The target was a DUF3509 domain-containing protein from Pseudomonas, possibly just one domain of it. The binder was a nanobody (VHH), numbered here sequentially rather than by an antibody scheme.

Target: MNTYLAQLAVEVAERYVIQTERHAEGLSISCRDLKGNLVASRILTAKQLRNASLVSLVMADLKSVLLAPQPLPPITPLPESLHPSAS

Starting nanobody: EVQLVESGGGLVQAGDSLRLSCTASGRTFSNYIVAWFRQAPGKEREFVSVITVSSGSTDYADSVRGRFSISADSAKNTVYLQMNSLKPEDTAVYYCAVVRVEVRSGSLYTGNKAHWGQGTQVTVSS

This is the structural model for those sequences.
């Protein structure tokens, strides 16, 4: 699990910072640029985390988004993923 | 300001083993992700292996899985890449790269810089 993010962190260093939060309900992944702006996020439930193939797909998708600089269509996959545990 | 010293590259025959080392100076590796990448002539740089030193979690590219093993020796501030059953296709310059990590209350934060070694040549003759 952390190893997919470890590879990604090395590849996107100098452009993005990765934060992960482990919860009882799952894992939250937040990717921010160097100014602190959120540019991508993904959430995996505890059940999904036990599915290695699904985890690989989510990580590959995240990597593709961060490493493929192309004109972005409006990509707002999950507005509720913007609810941090700040409360 | 971590400085990396890579060693262990060389010329070997197919089927041989070789061990690469990546030693950090100035800082301990305990809060680092350490990765090996390689670049063959005329090809894109590719991922080989990674270790998160604090947890010991490791991963490998499919092309090397089962033949290569990454490990850390925290006392020596060194990460090793053991390369067994070497093939001519493994011929490349191997680079060590590191990114700092902090873990707080179940949150992992990566650093915003990668430090790369100068590379060490591995040549596997058939």
């Amino acid at each position: 699990m952390n190893t997919y993010l470890a590879q990604l962190a090395v590849e996107v260093a100098e452009r993005y910072v990765i934060q992960t939060e482990r919860h009882a309900e799952g894992l939250s992944i937040s990717c921010r640029d160097l100014k602190g702006n959120l540019v991508a996020s993904r959430i995996l439930t505890a059940k999904q985390l036990r599915n290695a193939s699904l985890v690989s797909l989510v990580m590959a998708d995240l990597k593709s988004v961060l490493l493929a600089p192309q004109p972005l269509p409006p990509i707002t996959p999950l507005p509720e993923s913007l609810h941090p545990s700040a409360s | 300001e971590v400085q990396l010293v890579e060693s262990g590259g060389g010329l070997v025959q197919a089927g041989d083993s070789l061990r690469l080392s990546c030693t950090a100076s100035g800082r301990t590796f305990s809060n680092y992700i350490v990765a090996w990448f390689r670049q063959a002539p005329g090809k894109e740089r590719e991922f080989v292996s990674v270790i998160t030193v604090s947890s010991g979690s490791t991963d490998y590219a499919d092309s090397v899985r089962g033949r290569f093993s990454i490990s850390a020796d925290s006392a020596k501030n060194t990460v090793y890449l053991q390369m067994n059953s070497l093939k001519p296709e493994d011929t490349a310059v191997y680079y060590c790269a590191v990114v700092r990590v902090e873990v707080r209350s179940g949150s992992l934060y990566t650093g915003n810089k990668a430090h790369w070694g100068q590379g060490t040549q591995v040549t596997v003759s058939s």

The site comprised a target helix, including Thr3 to Glu11, and a strand, Tyr16 to Arg22, with adjoining loops. The nanobody's CDRs and framework covered the helix, while part of CDR3 ran along the strand. All structures and binding effects described here were computed, and none were measured.

Each variant was built on and compared with the baseline, the best design up to that point. Replacements always refer to the nanobody.

## Variant 1: I33Y+L108N

Ile33 in CDR1 rested on the target's Ala6 and Val10, while Leu108 in CDR3 hydrogen-bonded to its Thr20, backbone to backbone. The variant was predicted to bind far more weakly and was dropped. No reliable pose emerged. Tyrosine may have crowded the helix, but either replacement could have been responsible.

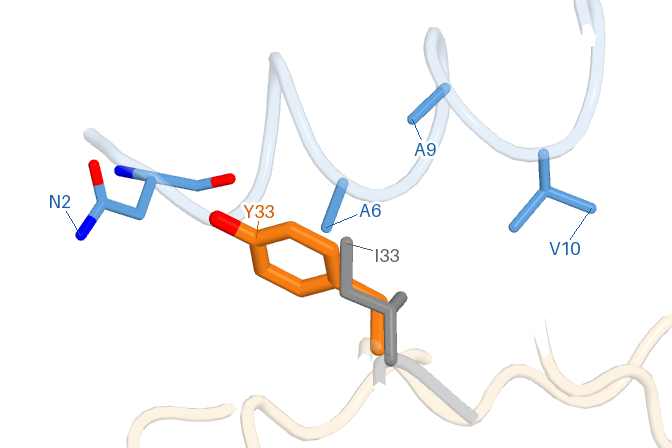
I33Y overlaid on the baseline pose, with the old side chain gray, the new one orange, and target Asn2, Ala6, Ala9 and Val10 blue. The close-ups each come from a single predicted structure, whose polar contacts are dashed; only those that persist from model to model count as bonds in the text.

## Variant 2: Y109F

Tyr109 in CDR3 lay against the target's Gln19 and hydrogen-bonded to it. Phenylalanine scored about level with the baseline, which stayed. The packing survived without the hydrogen bond, suggesting that the hydroxyl contributed little.

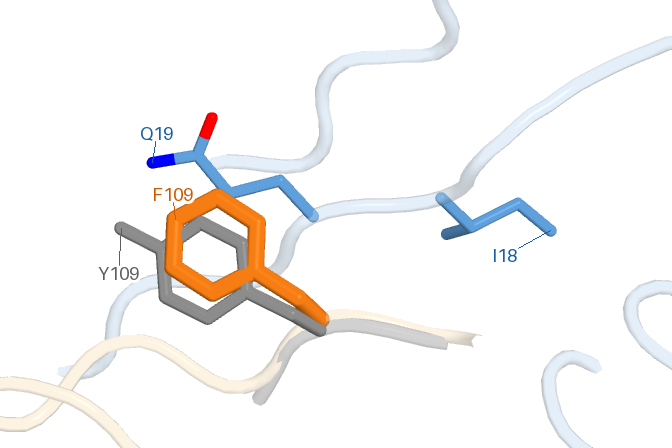
Y109F beside target Ile18 and Gln19.

## Variant 3: K113R

Lys113 in CDR3 only grazed the target's Ala13 and Glu14. Arginine was predicted to weaken binding and was not kept. The complex could not be modelled confidently, leaving it unclear why a replacement that preserved the charge cost anything.

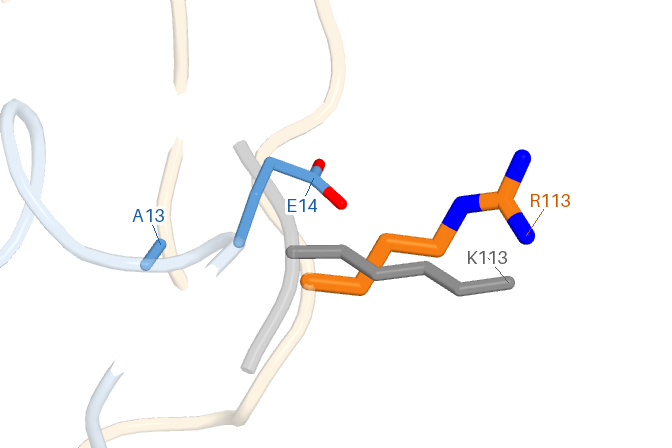
K113R beside target Ala13 and Glu14.

## Variant 4: G106N+Y109T

Gly106 in CDR3 scarcely reached the target's Glu21, and Tyr109 had its packing and hydrogen bond with Gln19. This pair scored above the baseline and replaced it.

Asn106 formed a backbone hydrogen bond with the target's Arg22, and neighboring Ser107 settled against Glu21. Thr109 only brushed Val17, Ile18 and Gln19. Longer pairing along the target strand plausibly outweighed the lost ring contact, though neither replacement was tested alone.

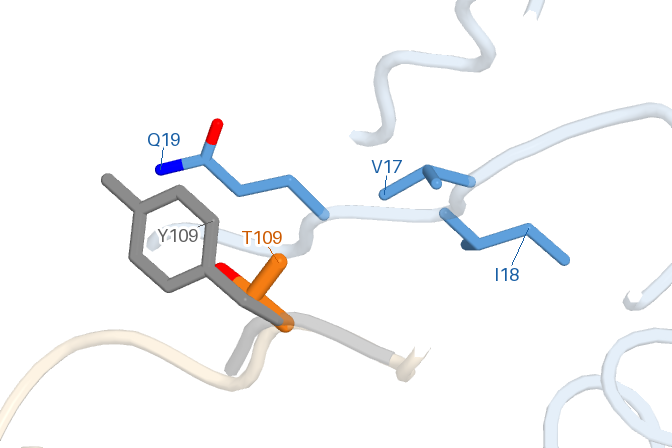
Y109T beside target Val17, Ile18 and Gln19.

## Variant 5: A35K+S57G

Ala35 in CDR1 sat against the target's Val10, and Ser57 in CDR2 lightly touched its Thr3. Predicted binding was much weaker, so the baseline stood. There was no dependable pose. A long, charged lysine probably suited the hydrophobic contact poorly, although the glycine could also have mattered.

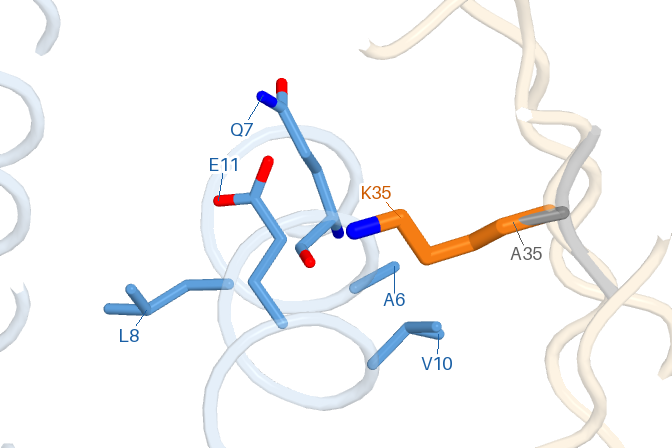
A35K overlaid on the baseline pose, near target Ala6, Gln7, Leu8, Val10 and Glu11.

## Variant 6: L108T

Leu108 paired with the backbone of the target's Thr20. Threonine left predicted binding essentially unchanged, and leucine stayed. The hydrogen bond persisted, as was reasonable for an interaction made by the main chain.

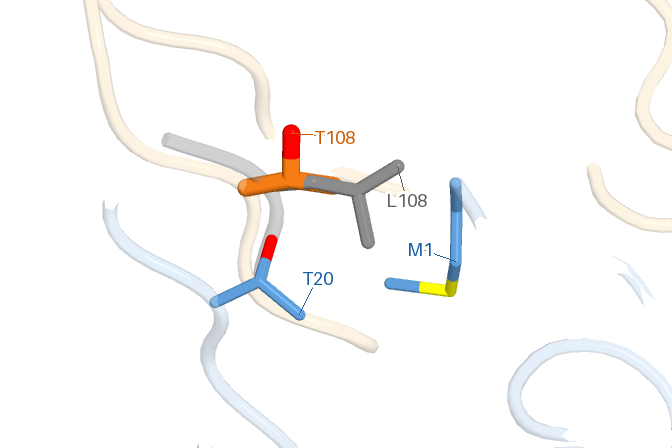
L108T beside target Met1 and Thr20.

## Variant 7: G111V+K113F

Both CDR3 residues made marginal contacts, Gly111 with the target's Ala13 and Val17, and Lys113 with Ala13 and Glu14. The variant scored far below the baseline and was discarded. Its placement was uncertain. The loop may have needed glycine's small size or flexibility, but phenylalanine's effect could not be separated out.

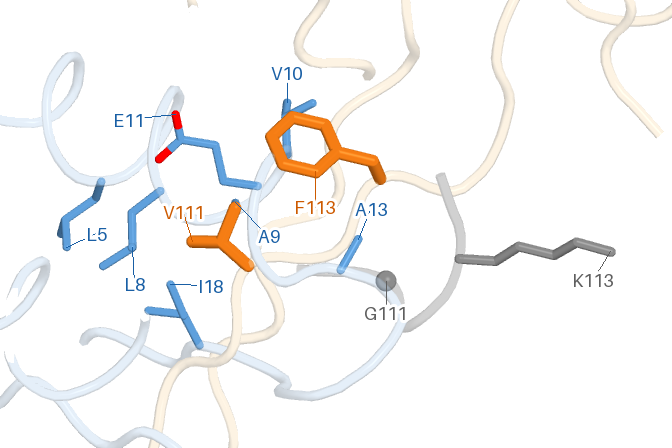
G111V+K113F overlaid on the baseline pose, near target residues including Ala9, Val10, Ala13 and Ile18.

## Variant 8: D59S+T109L

Asp59 in CDR2 packed against and hydrogen-bonded to the target's Thr3, while Thr109 skimmed Val17, Ile18 and Gln19. The pair was predicted to bind more weakly and was set aside. Ser59 kept the packing but lost the hydrogen bond, and Leu109 leaned on Val17 and Gln19. The lost bond may have cost more than the added packing returned.

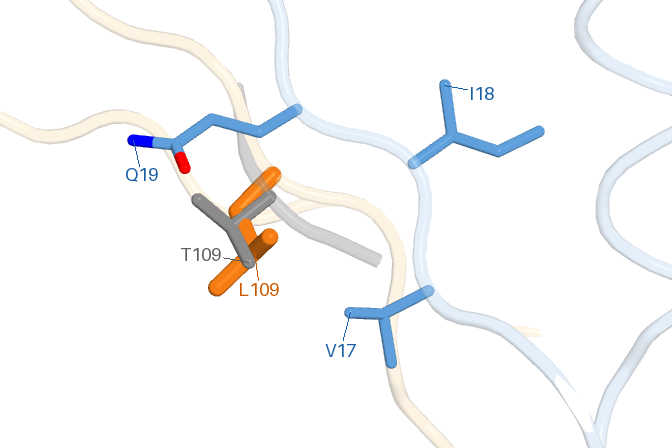
T109L beside target Val17, Ile18 and Gln19.

## Variant 9: S107N+N112P

In CDR3, Ser107 lay against the target's Glu21, and Asn112 by now only brushed Ala13, Glu14, Val17 and Leu34. The variant scored about the same as the baseline and was not adopted. Asn107 still met Glu21, while Pro112 packed against Val17 and made a backbone hydrogen bond with Glu14. Why these additions brought no gain was not apparent.

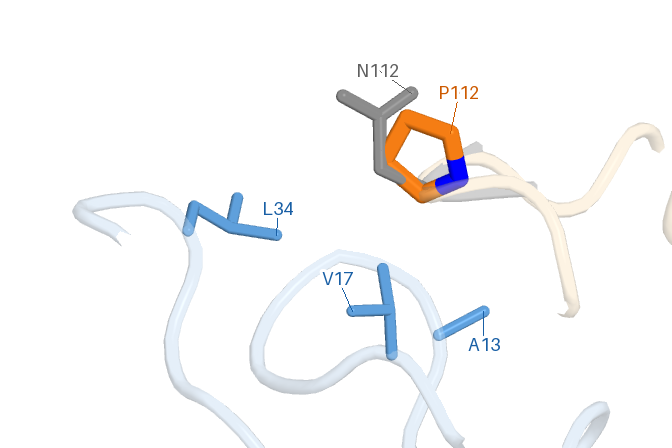
N112P beside target Ala13, Val17 and Leu34.

## Variant 10: I33Y+K113F

Ile33 rested on the target's Ala6, and Lys113 lay at the fringe of Ala13 and Glu14. Together the replacements were predicted to weaken binding greatly, and neither was kept. No credible pose was found. Each aromatic had already appeared in a large predicted loss, casting suspicion on both without isolating either.

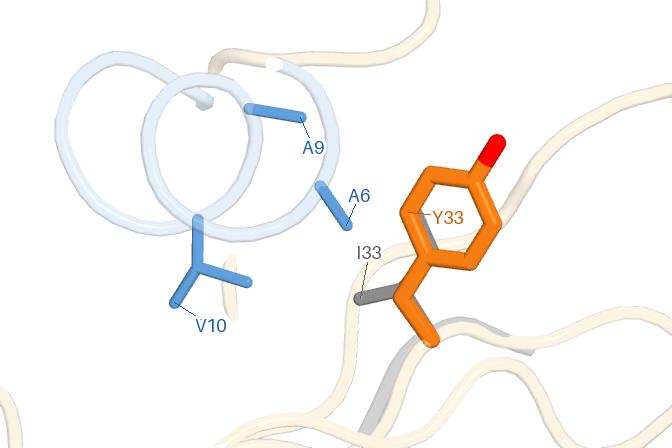
I33Y overlaid on the baseline pose, near target Ala6, Ala9 and Val10.

## Variant 11: T109Y+A114P

Thr109 lightly touched the target's Val17, Ile18 and Gln19, and Ala114 in CDR3 grazed Val10, Ala13 and Glu14. The result scored well below the baseline, which remained. The binding arrangement was unresolved. Since the starting design accommodated Tyr109, proline's backbone restriction was the likelier culprit, though tyrosine might have fitted differently alongside Asn106.

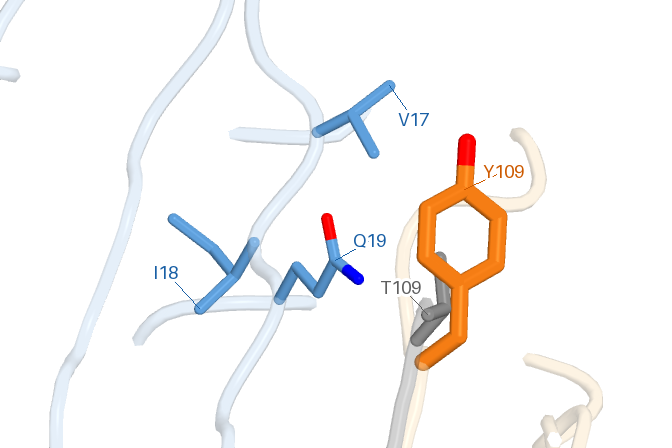
T109Y beside target Val17, Ile18 and Gln19.

## Variant 12: T109I+G111R

Thr109 skimmed the target strand around Ile18, and Gly111 barely reached Ala13 and Val17. This variant was predicted to bind much more weakly and was dropped. It had no trustworthy pose. As with valine earlier, a side chain at 111 may have disturbed the loop, but that position was never changed alone.

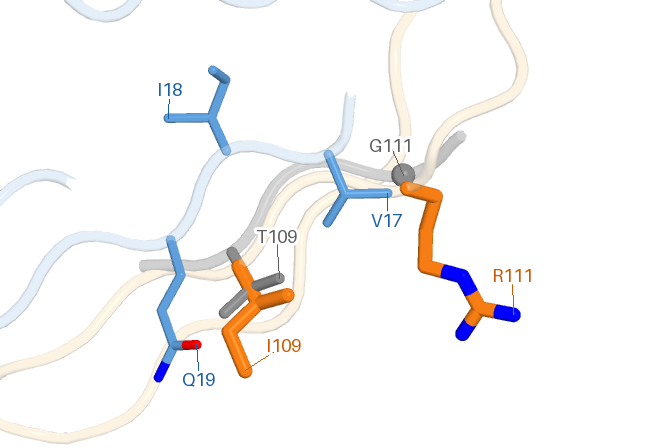
T109I+G111R beside target Val17, Ile18 and Gln19.

## Variant 13: S57Y

Ser57 made only glancing contact with the target's Thr3. Tyrosine scored below the baseline, so serine stayed. The ring packed against the target's Asn2, a new contact that did not explain the decline.

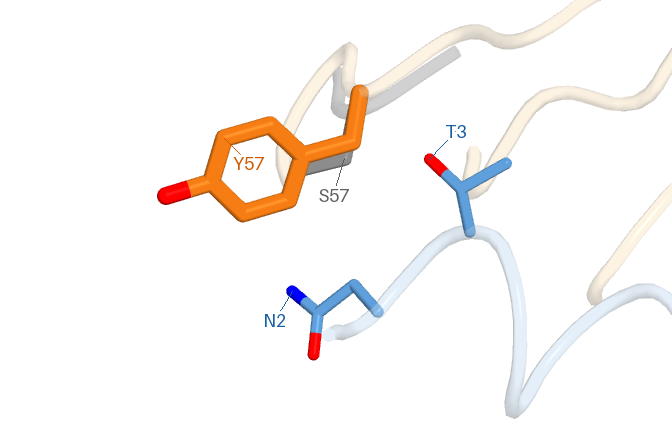
S57Y beside target Asn2 and Thr3.

## Variant 14: I33G+L108D

Ile33 covered the target's Ala6, and Leu108 held its backbone bond to Thr20. The replacements were predicted to weaken binding sharply and were discarded. No pose could be assigned with confidence. Glycine would have removed hydrophobic packing, and aspartate generally favors strand geometry poorly, so either could have contributed.

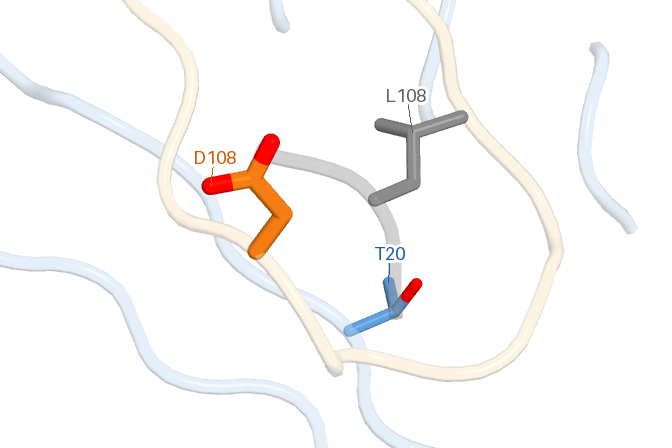
L108D overlaid on the baseline pose, near target Thr20.

## Variant 15: V99L+S107R

In CDR3, Val99 packed against the target's Val10, and Ser107 against its Glu21. The variant was predicted to bind more tightly and became the baseline.

Leu99 reached Ala9 as well as Val10. Arg107 lay along Gln19 and formed a salt bridge with Glu21, while Asn106 gained a hydrogen bond to the Arg22 backbone. Fuller hydrophobic coverage and charge pairing both plausibly helped, in unknown shares.

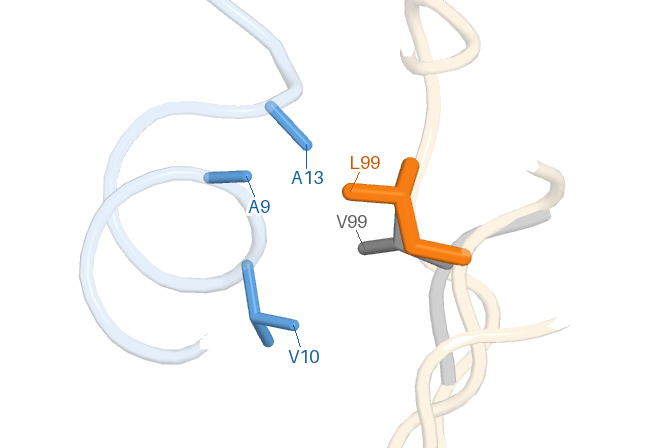
V99L beside target Ala9, Val10 and Ala13.

## Variant 16: L108V

Leu108 now packed against the target's Met1 besides pairing with Thr20. Valine was predicted to strengthen binding and was kept. The contacts were unchanged and offered no explanation. Valine's preference for strands may have helped, but threonine shares it and brought no gain on an earlier baseline, so hydrophobicity or context presumably mattered too.

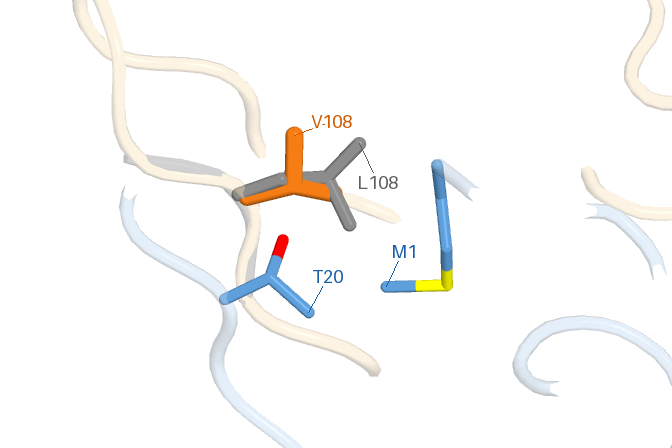
L108V beside target Met1 and Thr20.

## The resulting design

The best design carried V99L+G106N+S107R+L108V+Y109T, all in CDR3. It was predicted to bind far more tightly than the start, with moderate confidence in the modelled interface.

Final nanobody: EVQLVESGGGLVQAGDSLRLSCTASGRTFSNYIVAWFRQAPGKEREFVSVITVSSGSTDYADSVRGRFSISADSAKNTVYLQMNSLKPEDTAVYYCAVLRVEVRSNRVTTGNKAHWGQGTQVTVSS

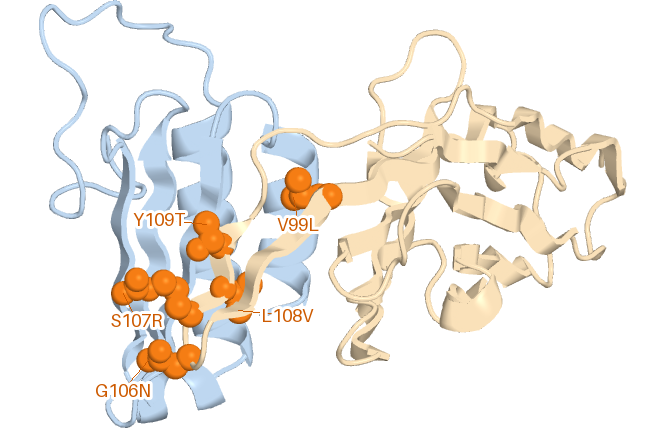
The final complex, with the target pale blue, the nanobody pale orange, and side chains that differ from the start as orange spheres.

## What the predictions favored

On the target helix, the predictions favored hydrophobic coverage of Ala6, Ala9 and Val10. The nanobody supplied it through aliphatic Ile33, Ala35, Val50 and Leu99, and aromatic Phe37 and Trp116. Phe47 met the target's Gln7, and Asp59 provided a hydrogen-bond partner for Thr3.

Along the target strand, they favored backbone pairing of the nanobody's Asn106, Val108 and Thr110 with Arg22, Thr20 and Ile18, respectively. The preferred design had a positive side chain at 107 facing Glu21, a compact hydrophobic one at 108 against Met1, and a small polar one at 109, which ultimately hydrogen-bonded to Gln19.

The clearest replacements to avoid were K113R and S57Y, each predicted to weaken binding alone. Evidence from pairs also argued, less firmly, against tyrosine or glycine at 33, lysine at 35, serine at 59, asparagine or aspartate at 108, leucine or isoleucine at 109, phenylalanine at 113, proline at 114, and replacing Gly111.